Engineer: How does a small protein grip a surface that mixes exposed strand backbone, nonpolar patches and polar loops, when every polar group it buries needs a partner to replace water? The target is a DUF1566 domain-containing protein from the Burkholderia cepacia complex, and the binder is an 89-residue minibinder.

Target sequence: MTSITMEHVNEYVVDRVAIPLASRERVAGPVLKKDGTLDYYLIVLWEANILYHGAAKAYAASCGFRIPNRREGRVLRAAFPEIFGSVSYWLEDDCEEDPASAWCQRAYDGGQGIAPKNTNLRAVLVRRFEI

Starting binder: GFVIDSIQLKPSKNEENLEEKAEKVLEELKKYPGIKTDIAIYKKGGKYKGQVFATIDADDNDKDLLEKQKELREIMKEVEKEMKEIEEQ

Predicted structure:
Amino acid sequence: MTSITMEHVNEYVVDRVAIPLASRERVAGPVLKKDGTLDYYLIVLWEANILYHGAAKAYAASCGFRIPNRREGRVLRAAFPEIFGSVSYWLEDDCEEDPASAWCQRAYDGGQGIAPKNTNLRAVLVRRFEI
Amino acid sequence: GFVIDSIQLKPSKNEENLEEKAEKVLEELKKYPGIKTDIAIYKKGGKYKGQVFATIDADDNDKDLLEKQKELREIMKEVEKEMKEIEEQ
């Protein structure tokens, strides 16, 4: 007889967390560090605004929010695939090879691409909730 | 990956005017293979605003993205030039 014994000497603890939300805010999910521990919760506020890149960043900041970075864009797309329309939304990341362009998130296939910063795209607002 | 660019339509109180201009831009863009198009028209400040988006798919590397973006920008410039000539008639 050869058996594989799974020792129960480790556990991954998931703490219960109360996250205060304003109306129209939703939790997109946890964002983890490379070691698998919690970094923060991503909170989203959906907006219908269509703005160029700089205006989208400024508008988000005026509300106490940000536009998502590329990693957060992927989290949002995974969490809310049915809510997204066909219009791409801005990500805060500049294109390193062309600073006149920035990254954007395409909803229907989850792809990321670039657009000139003067393009008017959807502005989606996010904030972090840290423990 | 992909690259996207747009042509802004002149704001108007008449939504049908923007729709007509958008259709003309679409017709010009159809002359270029490999371009996917979309239109967004929305109301802001008592006027309708709109734009026509053009998208070209690209490989998932920065070199191809930048090459496709330059190609798309040139196409959009040519379409904008054609639209100006139509408006001046």

Analyst: All the structures and binding effects here are computed, and none is measured. In the starting model, the binder's first strand pairs with the target through backbone hydrogen bonds from F2 and I4 to target I114. Its other strands reach the target's loops, and its second helix lies against target E97, S101 and W103. Each mutant is compared with the parent sequence, meaning the best design up to that point.

Engineer: What does Q51I do, in the binder's third strand?

Analyst: It ranks far worse, and no reliable binding pose emerges. Binder Q51 rests against target N120 and hydrogen bonds to its backbone. Isoleucine cannot make that bond, which may explain the loss.

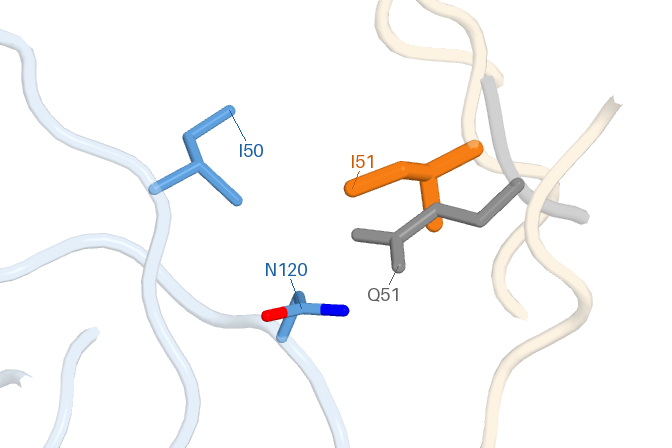
Binder Q51I near target I50 and N120, with the old side chain gray, the new one orange and target residues blue. These views use one predicted model apiece and draw its polar contacts as dashes; the discussion ignores those that don't recur across predictions.

Engineer: And F2Q+V3L+K36R?

Analyst: The trio is predicted to diminish binding sharply, leaving the pose uncertain. The ring of binder F2 lies across target C104, R106 and G111 through G113, binder V3 touches target I114, and binder K36 only grazes target Y108. Losing the ring is a plausible cause, but the substitutions cannot be separated.

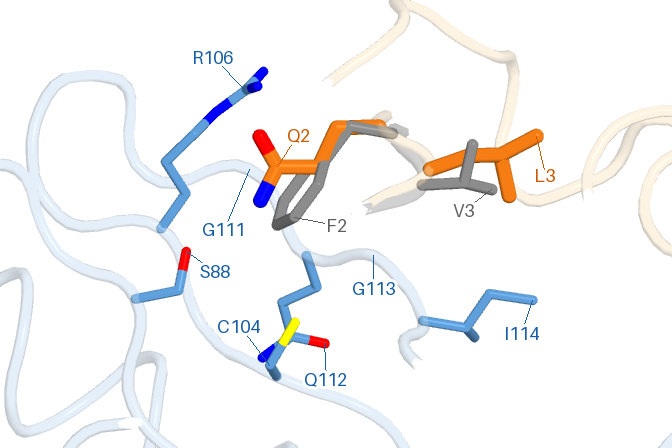
Binder F2Q+V3L laid onto the earlier pose, with target S88, C104, R106 and G111 through I114.

Engineer: What about Q8Y, in the first strand?

Analyst: It ranks about the same, so the parent sequence stands. Binder Q8 hydrogen bonds to target N120, while tyrosine leans on that residue and bonds to its backbone. One polar contact seems to replace another at no net gain.

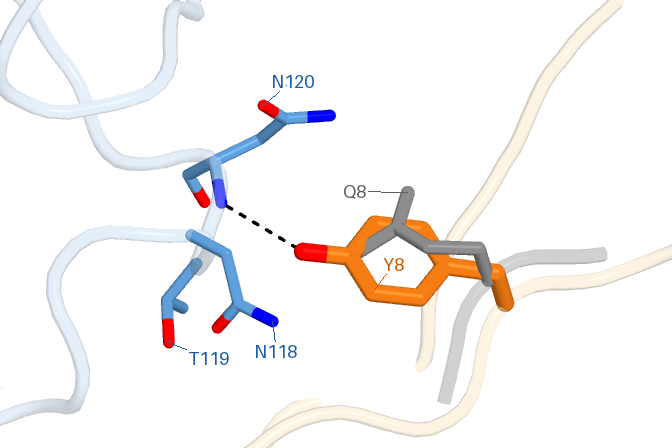
Binder Q8Y beside target N118, T119 and N120.

Engineer: How does V3F+I4S+D38E fare?

Analyst: It ranks far worse and yields no dependable pose. In the parent sequence, V3 and I4 contact target I114 and A115, and D38 hydrogen bonds to target S86. The mutant adds bulk, removes nonpolar surface and lengthens an acid all at once, so any of these could be responsible.

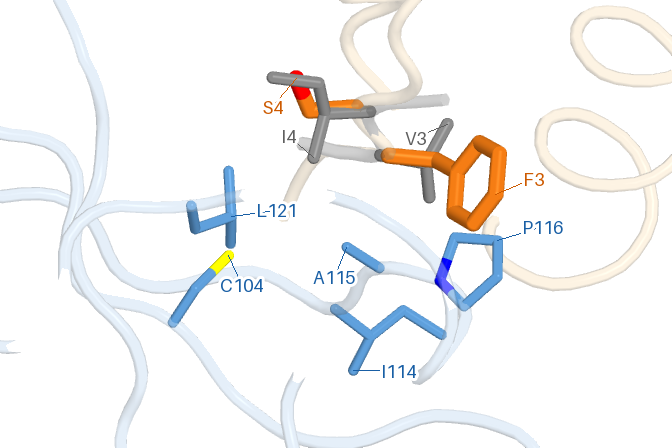
Binder I4S+V3F with target C104, I114, A115, P116 and L121.

Engineer: What happens with S6V?

Analyst: Predicted binding is greatly diminished, and the binder cannot be placed with confidence. Its S6, in the first strand, only brushes target T119, so the contacts do not explain this. Perhaps there is no room for a branched side chain.

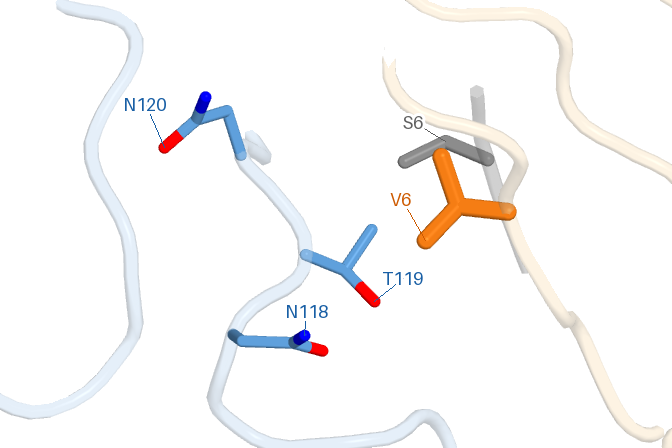
Binder S6V near target N118, T119 and N120.

Engineer: And D38N, in the second strand?

Analyst: This ranks far worse, without a trustworthy pose. Binder D38 hydrogen bonds to target S86. Asparagine is nearly the same size but neutral, and swaps an accepting oxygen for a donating group, so the carboxylate itself may matter.

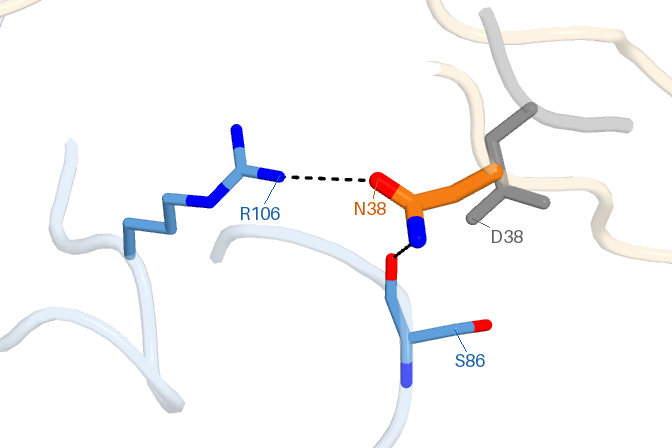
Binder D38N with target S86 and R106.

Engineer: What comes of F2W?

Analyst: It is predicted to diminish binding heavily, and no convincing complex forms. Phenylalanine covers the target's glycine-rich stretch and neighbouring C104 and R106. Glycines leave backbone exposed for a flat ring to lie on, but the larger indole may fit that surface less well.

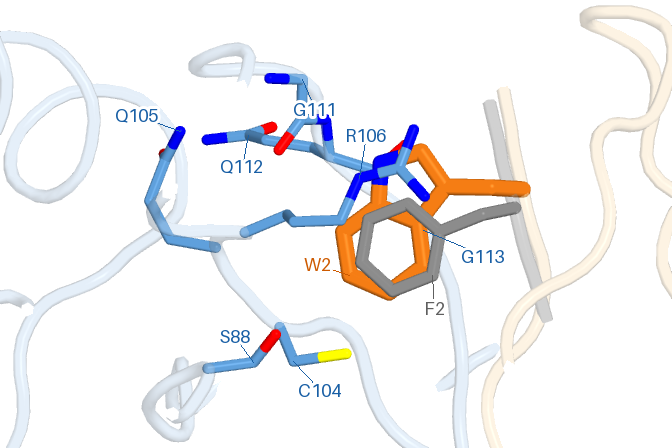
Binder F2W with target S88, C104 through R106 and G111 through G113.

Engineer: What about Q69L, on the second helix?

Analyst: It ranks better and becomes the parent sequence. Binder Q69 hydrogen bonds to target S101 and touches I114. Leucine gives up the bond, keeps the contact with target I114 and adds one with P116. Covering that nonpolar pair is probably worth more than a hydrogen bond that competes with water.

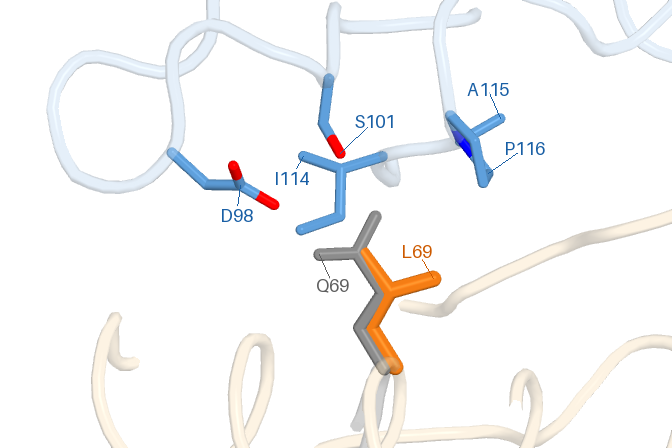
Binder Q69L with target D98, S101, I114, A115 and P116.

Engineer: How does I4E compare with that?

Analyst: It ranks worse and is dropped. The glutamate keeps the backbone pairing with target I114 and gains a hydrogen bond to target S88, while binder D38 settles against target S86. However, isoleucine's contact with target A115 is gone. The new bond probably cannot repay that loss and the cost of partly burying a charge.

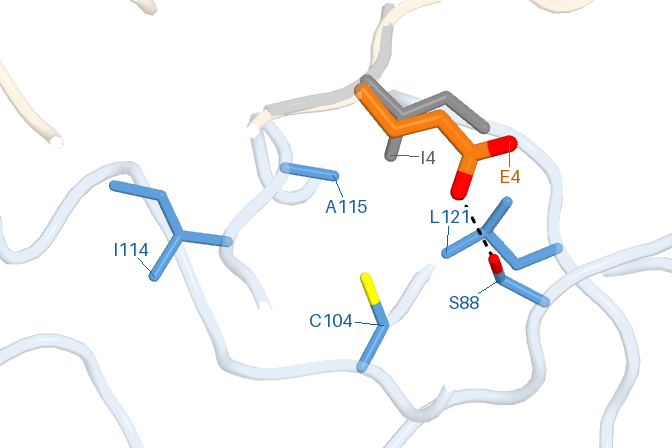
Binder I4E with target S88, C104, I114, A115 and L121.

Engineer: And D38T?

Analyst: The mutant ranks far worse. The binder takes a different pose, in which T38 touches target P30 instead of bonding to S86. As with asparagine, a neutral polar group seems unable to stand in for aspartate.

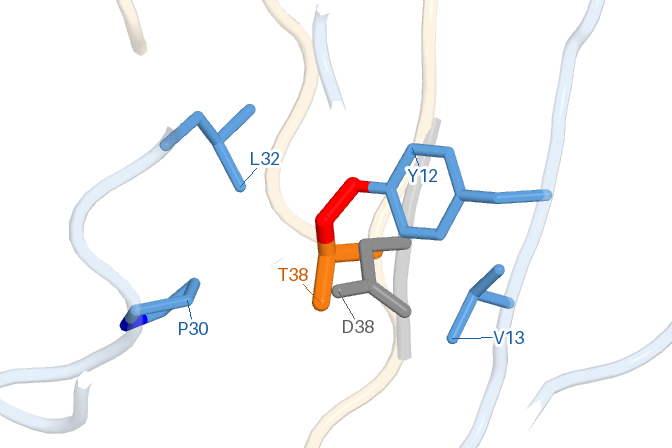
Binder D38T near target Y12, V13, P30 and L32, with the old binder laid onto the new pose.

Engineer: What does F53Y do, in the third strand?

Analyst: It is predicted to boost binding and joins Q69L in the parent sequence. The ring still meets target V87 and L121, and tyrosine now also lies against target N120 and hydrogen bonds to its backbone. Binder Q51 loses its own contacts with that residue. The likely advantage is that one side chain supplies both nonpolar cover and a partner for the loop backbone.

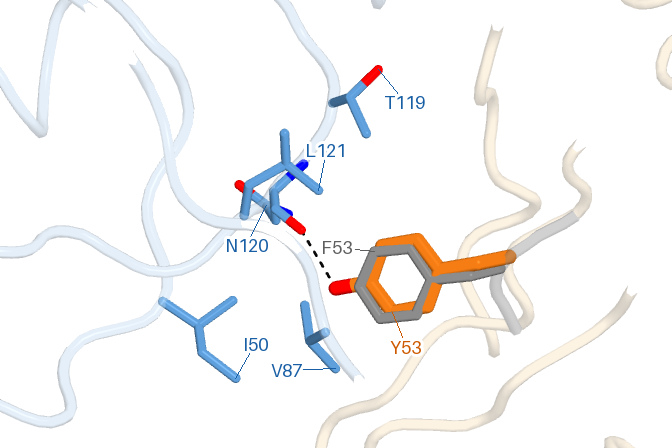
Binder F53Y with target I50, V87, T119, N120 and L121.

Engineer: What about S6A?

Analyst: Predicted binding is essentially unchanged, and serine stays. Alanine skims target T119 just as serine does. Taken with the valine result, this suggests that small size matters here more than the hydroxyl.

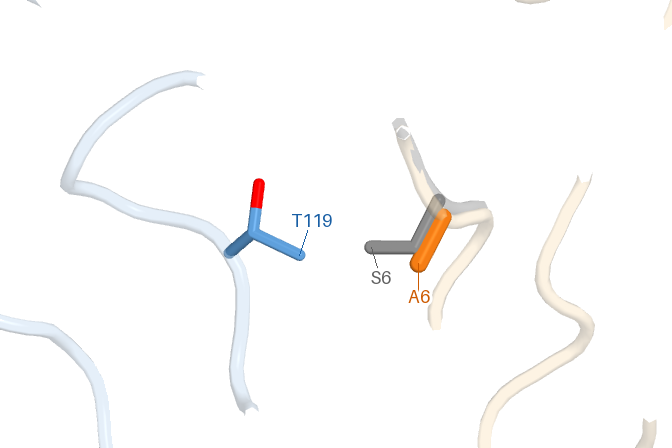
Binder S6A beside target T119.

Engineer: How does I4E+G45D+D62M rank?

Analyst: About level with the parent sequence, which is retained. Binder E4 again trades contact with target A115 for a bond to S88, and binder loop position 45 has no steady target contact either way. On the second helix, D62 sits close to the like-charged target E97, whereas methionine lies against target C95, E97 and W103. Since I4E alone ranks worse on an earlier parent, the other substitutions may be offsetting it.

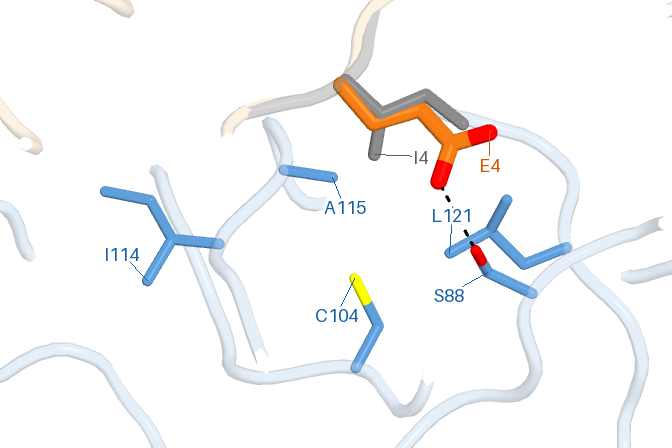
Binder I4E with target S88, C104, I114, A115 and L121.

Engineer: And K44E+D62M+E87L?

Analyst: This mutant ranks better, and all three substitutions are carried forward. Binder M62 again removes an acid next to target E97 and extends to target C95 and W103. Binder position 44 loses a faint touch with target L51, and position 87 has no lasting target contact before or after. Elsewhere, binder D38 nestles against target S86, and binder Q51 bonds to target N120. Methionine offers the clearest chemical explanation, but no mutant isolates it.

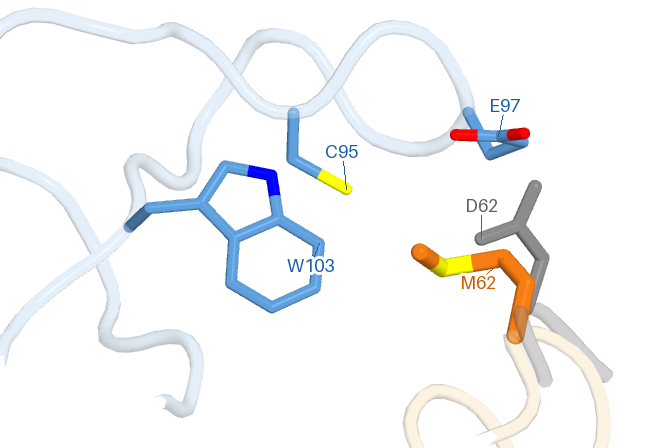
Binder D62M with target C95, E97 and W103.

Engineer: What is the effect of D5S+Y42F+Y53L?

Analyst: It is predicted to diminish binding, so it is set aside. Binder S5 loses aspartate's contact with target P116, while F42 still meets target I50. Binder L53 only grazes target T119 and N120, giving up tyrosine's hydrogen bond and its contacts with V87 and L121. Binder Q51 regains its bond to the target N120 backbone, but binder I4 and D38 lose packing. The missing ring is a likely contributor, though not a proven one.

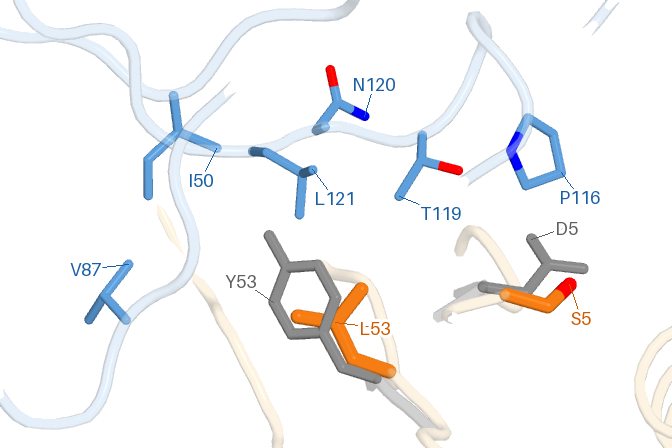
Binder Y53L+D5S with target I50, V87, P116, T119, N120 and L121.

Engineer: What about D5N alone?

Analyst: It ranks about the same and is not kept. Asparagine touches target P116 as aspartate does, although binder D38 loses its packing against target S86. The charge at binder position 5 appears dispensable.

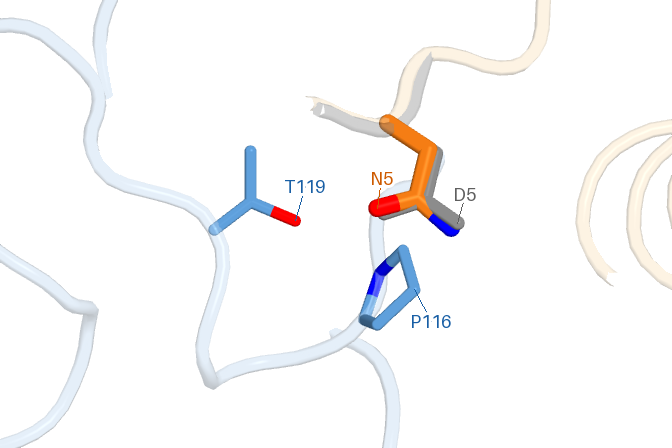
Binder D5N beside target P116 and T119.

Engineer: How does F2W+I4M+K36L do?

Analyst: It ranks far worse. Binder W2 covers the same target residues as phenylalanine and adds a hydrogen bond to the backbone of target G111, but M4 loses target A115. Binder L36 removes a positive charge near target R106, along with lysine's hydrogen bond to target Y108. Binder D38, Y53 and L69 also lose contacts, with target S86, V87 and P116 respectively. The larger ring may unsettle the whole fit, which would agree with F2W alone, but the other substitutions could share the blame.

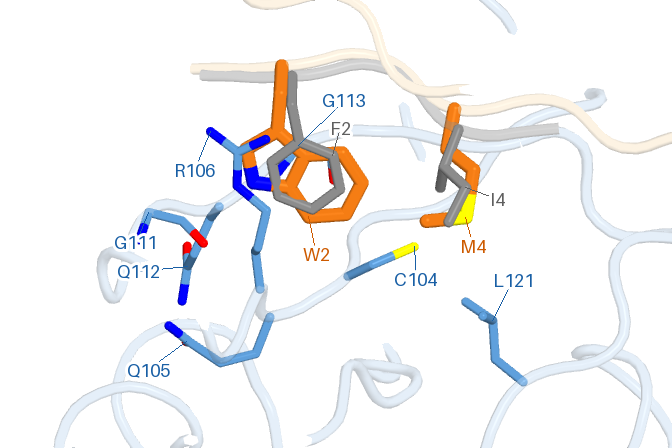
Binder F2W+I4M with target C104 through R106, G111 through G113 and L121.

Engineer: And F2E+D5Y+Y42M?

Analyst: A steep drop in binding is predicted. Binder E2 forms a salt bridge with target R106 and a hydrogen bond to S88, but leaves target C104 and G111 through G113 uncovered. Binder Y5 extends from target P116 to T119 and bonds to N118, and binder M42 touches target A48 as well as I50. Binder G1 and Q51 gain contacts too. These additions apparently cannot replace the phenyl ring, although the mutant does not test that separately.

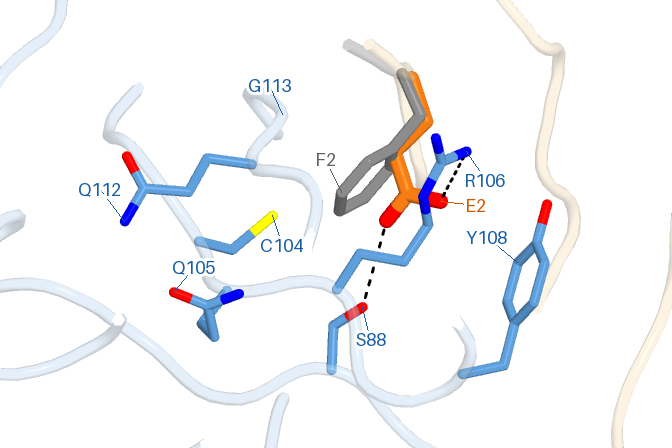
Binder F2E with target S88, C104 through R106, Y108, Q112 and G113.

Engineer: What does Q8N do?

Analyst: It leaves the ranking about where it is, and glutamine stays. The shorter amide loses the hydrogen bond to target N120 and hardly reaches it. Binder Q51 moves into contact with that residue, while binder D38 loses its packing against target S86. Together with Q8Y, this suggests a tolerant position.

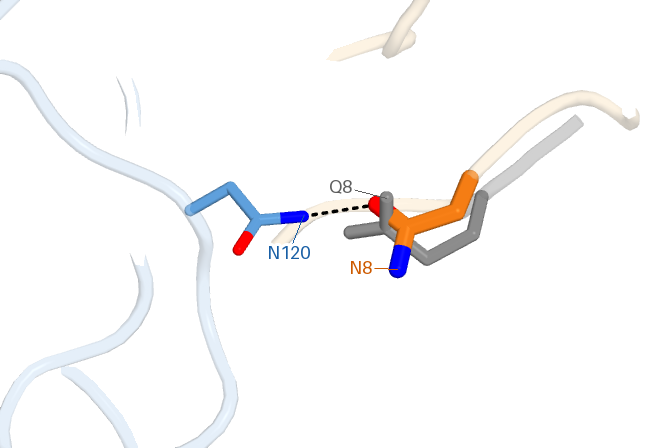
Binder Q8N beside target N120.

Engineer: Which design is best overall?

Analyst: The one carrying K44E+F53Y+D62M+Q69L+E87L. It ranks far better than the starting binder, and its interface is predicted with confidence.

Final binder: GFVIDSIQLKPSKNEENLEEKAEKVLEELKKYPGIKTDIAIYKEGGKYKGQVYATIDADDNMKDLLEKLKELREIMKEVEKEMKEILEQ

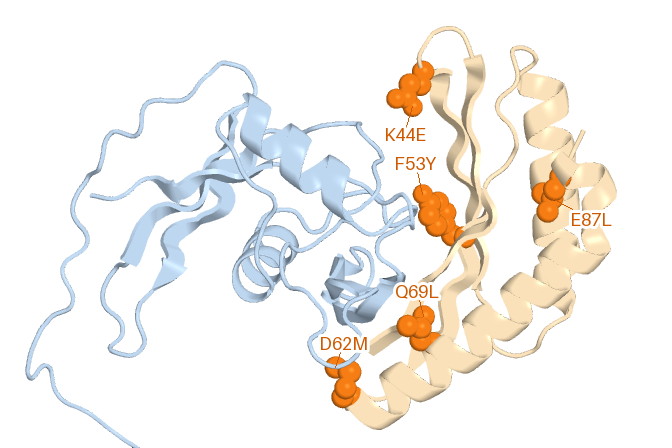
The whole final complex, with the target pale blue, the binder pale orange and side chains that differ from the start as orange spheres.

Engineer: So what does this target want from a binder?

Analyst: The predictions favor a strand paired with the backbone of target I114, carrying phenylalanine at binder position 2 over the glycine-rich stretch and isoleucine at 4 against target A115. At the target's loops, they favor aspartate at binder 38 beside S86, and tyrosine at 53 to cover V87 and L121 while bonding to the N120 backbone. Glutamine at binder 51 looks worth keeping, though it is tested only before tyrosine arrives.

On the helix, they favor nonpolar side chains: leucine at binder 69 against target I114 and P116 and, less certainly, methionine at 62 beside target C95, E97 and W103. Binder position 8 accepts some variety, and position 5 accepts an amide in place of the acid.

The predictions argue against tryptophan at binder position 2, a branched residue at 6, a neutral replacement at 38 and, tentatively, an acid facing target E97. They also disfavor giving up the nonpolar contacts of binder F2 or I4, even in exchange for a new hydrogen bond or salt bridge.